Designing a minibinder for a bacterial FMN reductase

How do you cover a hydrophobic patch that is interrupted and ringed by charges? This site on a bacterial NAD(P)H-dependent FMN reductase mixes valine, leucine and phenylalanine with acidic and basic side chains. A binder has to shield the greasy parts while leaving each charge either a partner or access to water.

The target sequence is: MNILGLCGSLRAASFNTALLHAASRLMPAQTRLQIYTGLGDLPLFNPDLEPTAPGSVIRFRDAVAQADALLIASPEYAHGITGVMKNALDWLVSDERFAFKPVAVLNASPRAQHADAALREVLRTMSARLIEPASLTVPVLGSGLDAEGMVHSPEISQRLSEALRQLLDAVRA

The starting minibinder, 82 residues long, meets it with two helices: MSILDILRKIRIILAMETLDVWAEIMEYKAKIEATKGDSPEAKKKRKEYEKEIKKLQKKKEKLKKELEAIILITIEVKKALQ

Every structure and every change in binding described here is a prediction, not a measurement. Each variant is made from the parent sequence, meaning the best design so far, and its substitutions are kept only if it ranks higher. Substitutions are always in the binder.

1. What happens with R to K at position 11 and L to F at position 72? The variant ranks about level with the parent sequence. Lysine preserves arginine's salt bridge to target E96 and hydrogen bond to the backbone of target S94, suggesting that either positive side chain can serve. At position 72, leucine only grazes target F100, and phenylalanine finds no lasting partner.

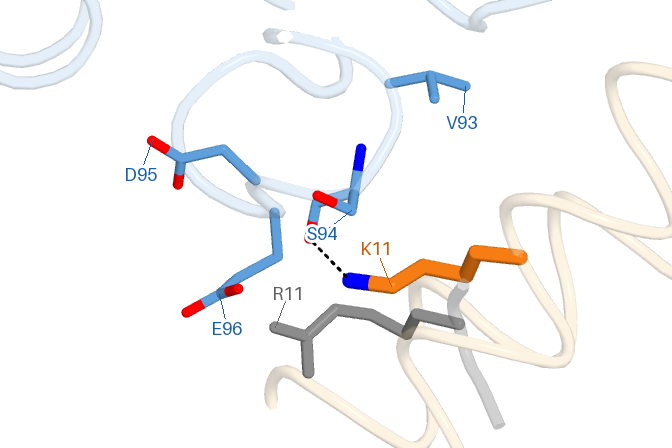
R to K at position 11 beside target S94 and E96, with the old side chain gray, the new one orange and target residues blue. The close-ups each come from a single predicted structure, whose polar contacts are dashed; the text follows the consensus of the predictions, so the two can differ.

2. How about R to A at position 8 with E to D at position 68? Predicted binding is essentially unchanged. Alanine gives up a salt bridge to target E50 but also removes a positive charge near target R61, so the effects may offset each other. The shorter aspartate at 68 loses packing against target F100 while keeping the hydrogen bond to target S127.

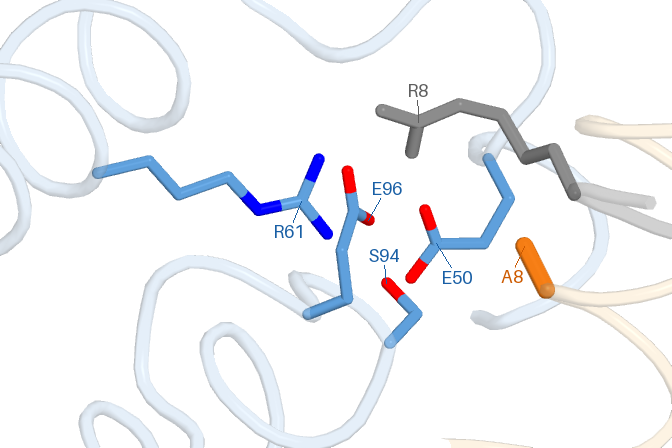
R to A at position 8, with target E50 and R61.

3. What follows from R to L at position 8 and K to E at position 64? This pair is predicted to weaken binding. In the parent sequence, binder R8 pairs with target E50, and binder K64 donates a hydrogen bond to the backbone of target R124. Neither replacement can play the same role, although the variant has no reliable pose in which to check the consequences.

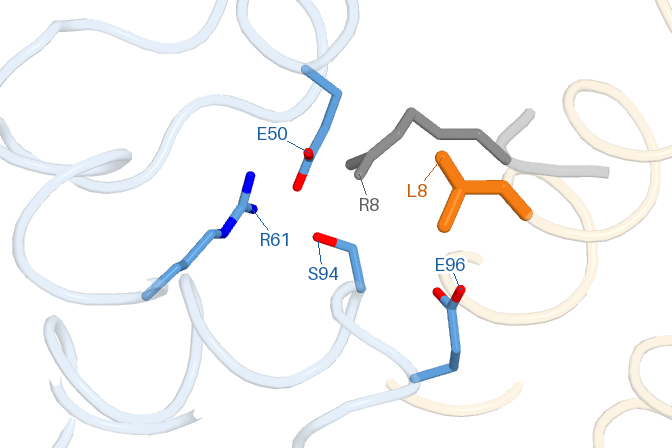
R to L at position 8, with target E50, R61, S94 and E96.

4. How do K to R at position 29 and L to M at position 67 fare? They are predicted to improve binding, and both enter the parent sequence. Lysine at 29 has no stable contact, whereas arginine forms a salt bridge with target E121. Position 67 only brushes target V93 either way. The new bridge is the likelier explanation, though it is not tested alone, and binder R8 meanwhile loses its bridge to target E50.

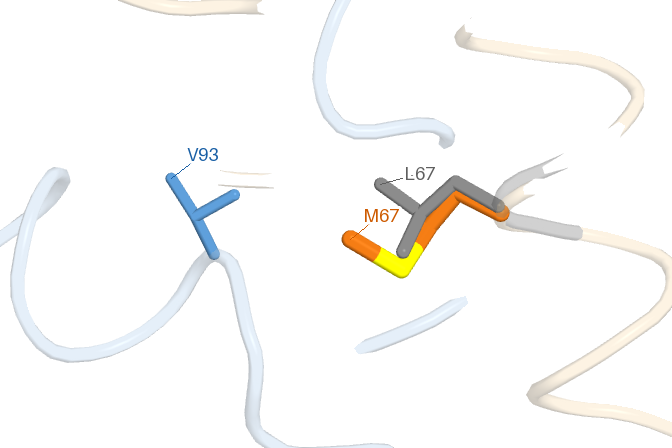
L to M at position 67, next to target V93.

5. What comes of R to Y at position 11 and A to Y at position 15? The variant is less likely to bind, by the model, and its placement is uncertain. Tyrosine lacks the charge that pairs binder R11 with target E96. It is also far bulkier than the alanine resting against target V93, so lost attraction and crowding are both plausible.

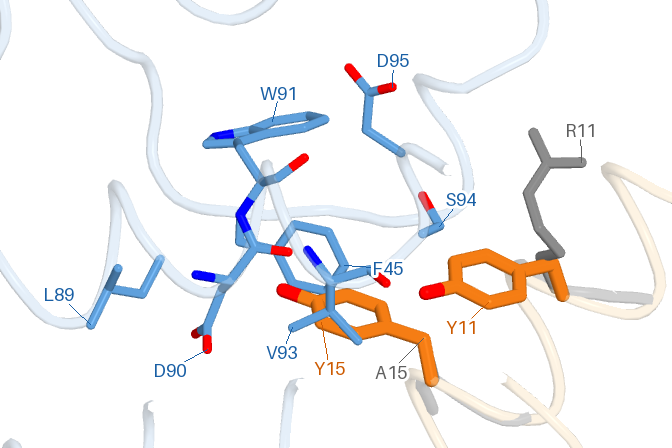
R to Y at position 11 and A to Y at position 15, laid onto the earlier design's pose near target V93 and S94.

6. Where do M to I at position 16 and M to I at position 67 leave the design? It ranks far lower, with no dependable pose. In the parent sequence, binder M16 lies against target P47, while binder M67 skims target V93. Isoleucine branches close to the backbone and may fit poorly where flexible methionine can adapt, but either position could be responsible.

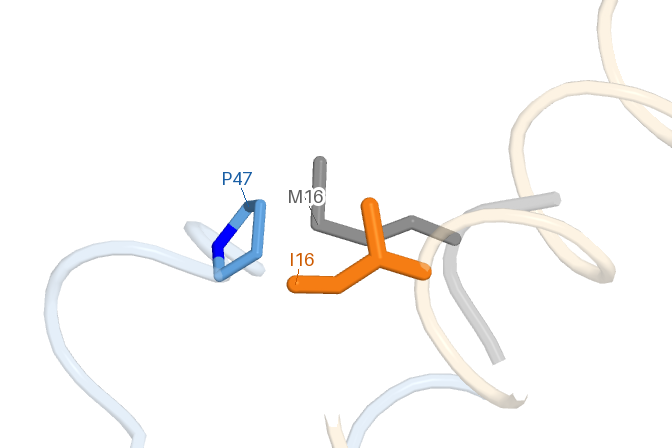
M to I at position 16, beside target P47.

7. What does I to F at position 71 do? It is predicted to boost binding greatly and is carried forward. Isoleucine touches target E96 and A99, and phenylalanine extends that contact to S94 and D95 in the same target loop. As the only substitution, it earns the credit. In this background, the broad ring probably helps by covering more of the loop.

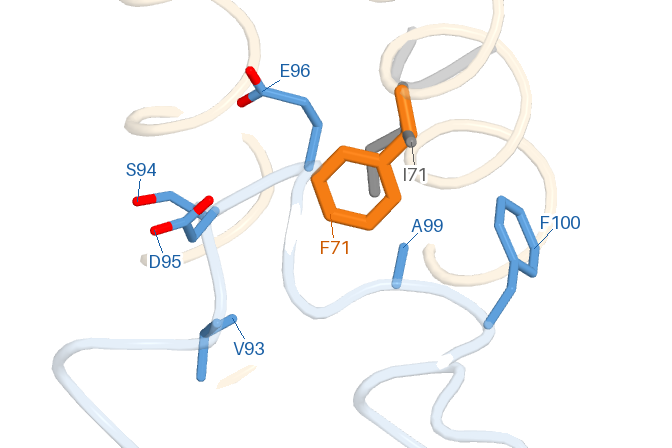
I to F at position 71, with target S94, D95, E96 and A99.

8. What is the effect of M to T at position 16 and K to E at position 60? Together they are predicted to impair binding. Threonine retains contact with target P47 but loses target F45. At position 60, a salt bridge with target E121 gives way to neighbouring negative charges. Reduced hydrophobic contact and repulsion could both contribute.

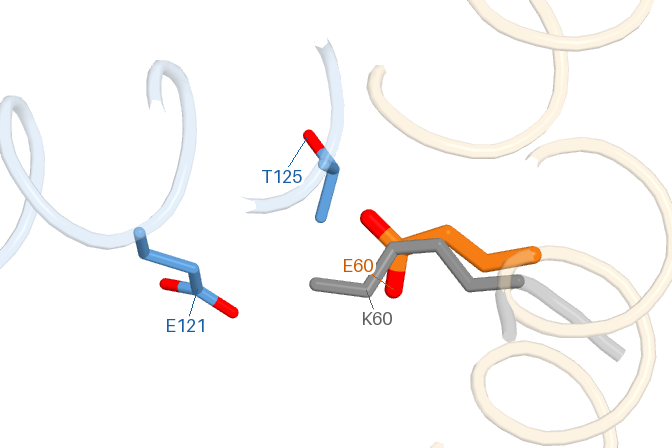
K to E at position 60, with target E121 and T125.

9. How does the design respond to L to K at position 19 and E to G at position 68? Predicted binding drops sharply, and no trustworthy pose emerges. Lysine puts a charge where leucine lies against target F45 and D90. Glycine removes the side chain that meets target F100 and S127, and it may also loosen the second helix.

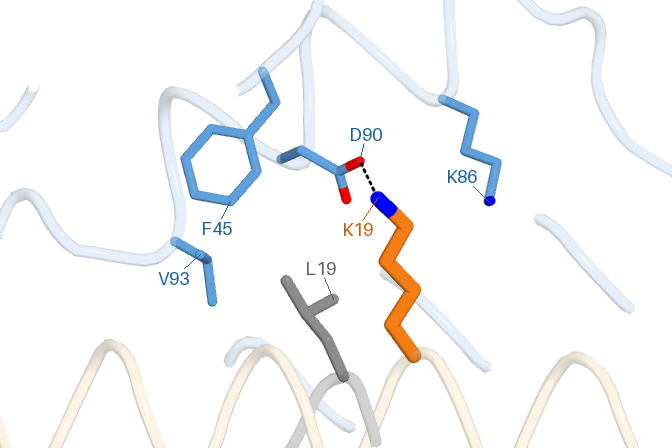
L to K at position 19, among target F45, K86, D90 and V93.

10. What about I to V at position 12 and I to F at position 75? The ranking hardly moves. Valine, though smaller, maintains the contact with target E50. Position 75 goes from a glancing touch on target E96 to no persistent contact, which suggests that it lies at the margin of the interface.

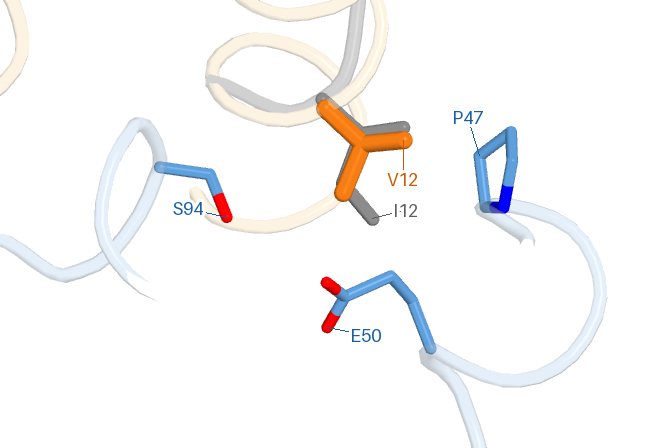
I to V at position 12, with target P47, E50 and S94.

11. What results from K to M at position 64 and F to L at position 71? The pair is predicted to diminish binding greatly. Methionine cannot supply lysine's hydrogen bond to the backbone of target R124. Leucine touches target E96, A99 and F100 but lacks the ring's contacts with target S94 and D95. The binder also shifts, separating its M16 from target P47 and its L19 from target F45, so the cost may be spread across the interface.

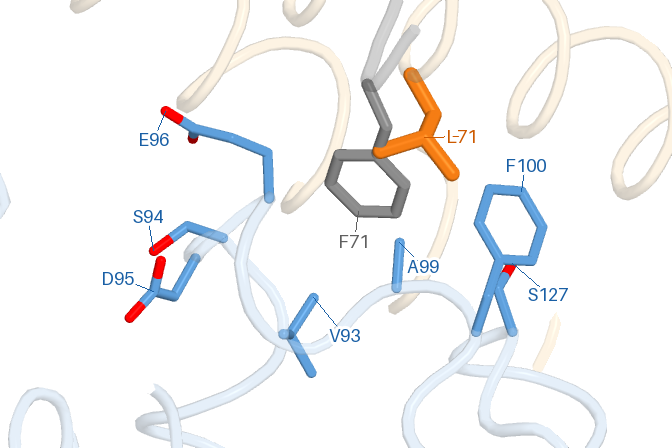
F to L at position 71, with target S94, D95, E96, A99 and F100.

12. How do A to L at position 15 and W to Q at position 22 play out? The variant ranks far lower. Leucine reaches target L89, D90 and M126, while glutamine keeps target V122 and trades target E121 for A118. The pose moves, however, and binder R11 loses its salt bridge to target E96. Extra bulk at 15 may displace the helix, though losing the ring at 22 could matter too.

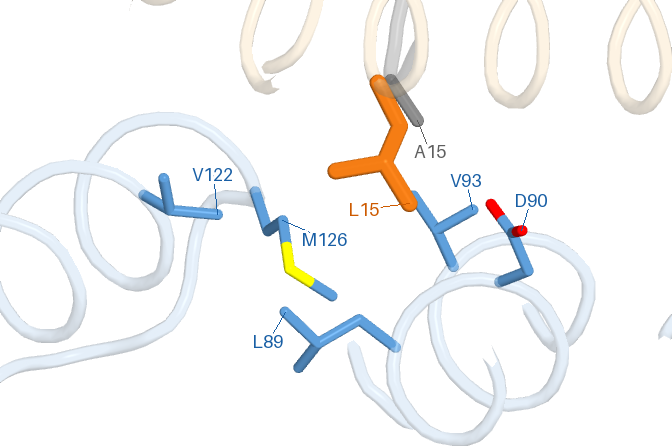
A to L at position 15, with the old binder laid onto the new pose near target L89, D90, V93 and M126.

13. And A to G at position 15 with W to F at position 22? These are predicted to strengthen binding, and the variant becomes the parent sequence. Glycine makes less contact with target V93 than alanine does. Phenylalanine holds on to target E121 and V122 and adds target K86, while binder R8 regains its bridge to target E50. Smaller residues may let the first helix settle more comfortably, but their contributions cannot be separated.

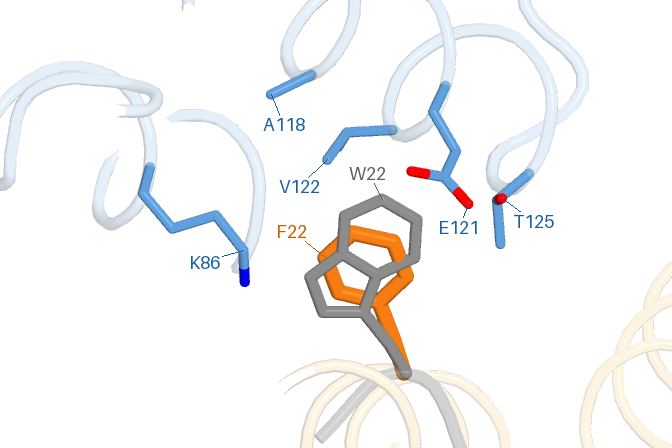
W to F at position 22, with target K86, E121 and V122.

14. What does T to K at position 74 bring? The design is much less likely to bind, by the model. Lysine keeps threonine's contact with target E96 and adds a salt bridge, while binder R11 stops packing against that glutamate. These contacts do not readily explain so large a drop. One possibility is that too many positive side chains now crowd the same acid.

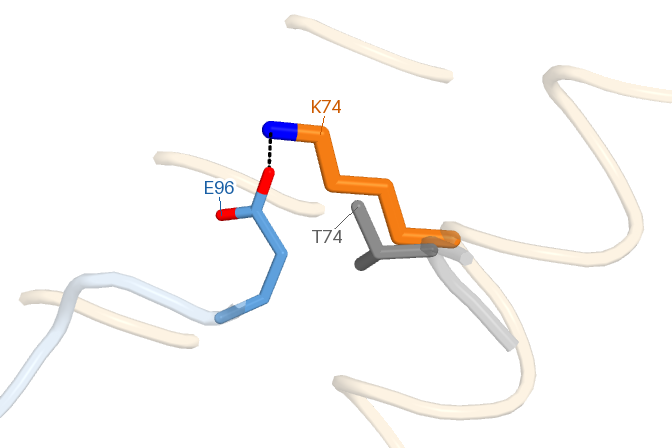
T to K at position 74, beside target E96.

15. What happens with L to M at position 19 and A to D at position 23? The variant ranks higher, and both substitutions are kept. Methionine leaves target F45, retains target D90 and V93, and reaches target K86, L89, V122 and M126. Aspartate forms a salt bridge with target K86 from a previously unengaged position. A flexible hydrophobic chain beside a complementary charge plausibly suits this mixed surface, though neither is tested alone.

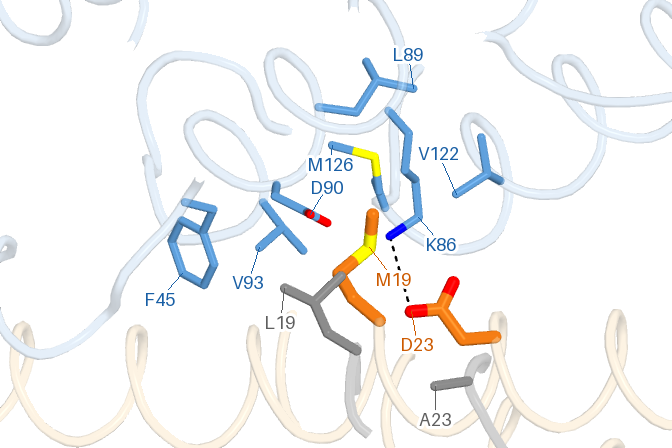
L to M at position 19 and A to D at position 23, with target K86, L89, V122 and M126.

16. How do F to I at position 71 and L to I at position 72 compare with the parent sequence? Predicted binding stays about the same, so neither is adopted. Position 71 loses target S94, D95 and F100, and position 72 also lets go of target F100. The contacts do not explain this tolerance, given the ring's earlier benefit. Perhaps the remodelled first helix, or isoleucine at 72, compensates.

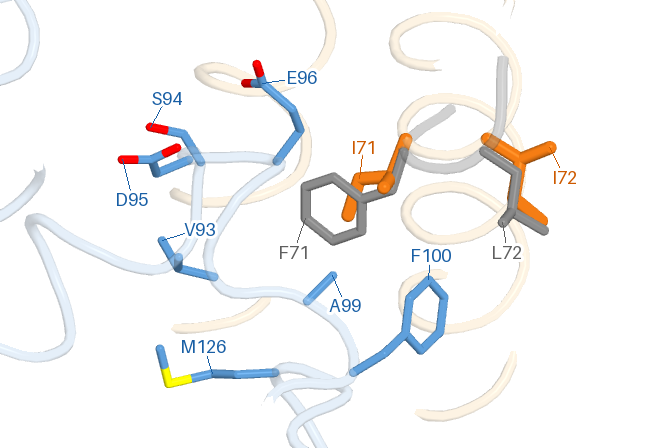
F to I at position 71 and L to I at position 72, with target S94, D95, E96, A99 and F100.

17. What is the outcome of R to Y at position 8 and F to Y at position 22? They are predicted to weaken binding. Tyrosine at 8 hydrogen bonds to target E50, which arginine now only grazes. Tyrosine at 22 bonds to the backbone of target A118 but loses target I81, and binder M16 loses target F45. The new hydrogen bonds may not repay the lost packing and the cost of taking hydroxyl groups out of water.

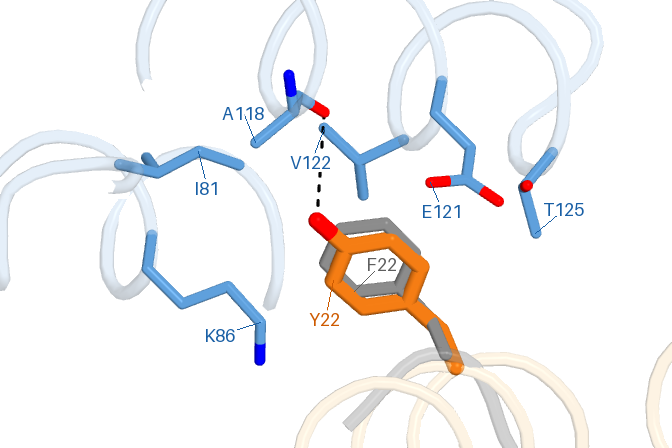
F to Y at position 22, with target I81, K86, A118 and V122.

The best design overall is variant 15, which ranks far above the start and has a confidently predicted interface. It carries the new residues G15, M19, F22, D23, R29, M67 and F71.

Its sequence is: MSILDILRKIRIILGMETMDVFDEIMEYRAKIEATKGDSPEAKKKRKEYEKEIKKLQKKKEKLKKEMEAIFLITIEVKKALQ

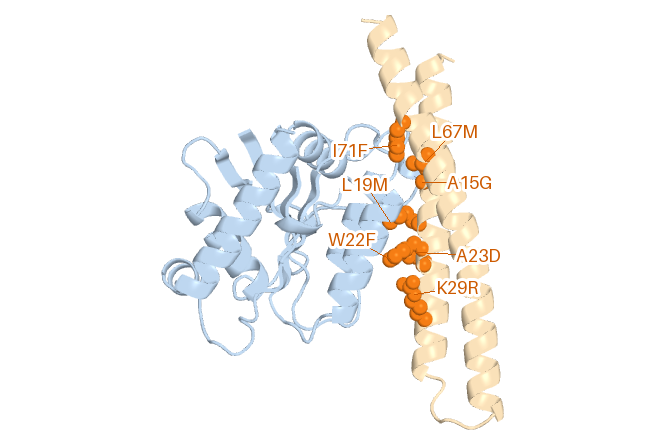
The final complex, with the target pale blue, the binder pale orange and side chains that differ from the start as orange spheres.

What does this target want from a binder? On the first helix, the predictions favor flexible hydrophobic side chains, with binder M16 against target F45 and P47, and binder M19 against target L89, V93, V122 and M126. Beside them, they favor a very small residue at 15 and phenylalanine at 22. On the second helix, phenylalanine at 71 covers the target loop around S94 to A99. It is the only gain traced to a single substitution, although a later variant with isoleucine there ranks similarly.

Around this core, the predictions favor complementary charges. Binder R11 and K78 pair with target E96, binder R29 and K60 with target E121, and binder D23 with target K86. Hydrogen bonds link binder K64 to the backbone of target R124 and binder E68 to target S127.

The clearest thing to avoid is lysine at 74. Paired substitutions also argue, less directly, against bulk at 15, branched residues at 16, lysine at 19, polar side chains at 22 and acids at 60 or 64. In these predictions, an added salt bridge or hydrogen bond is no guarantee of a better design, so judge each alongside the packing and pose around it.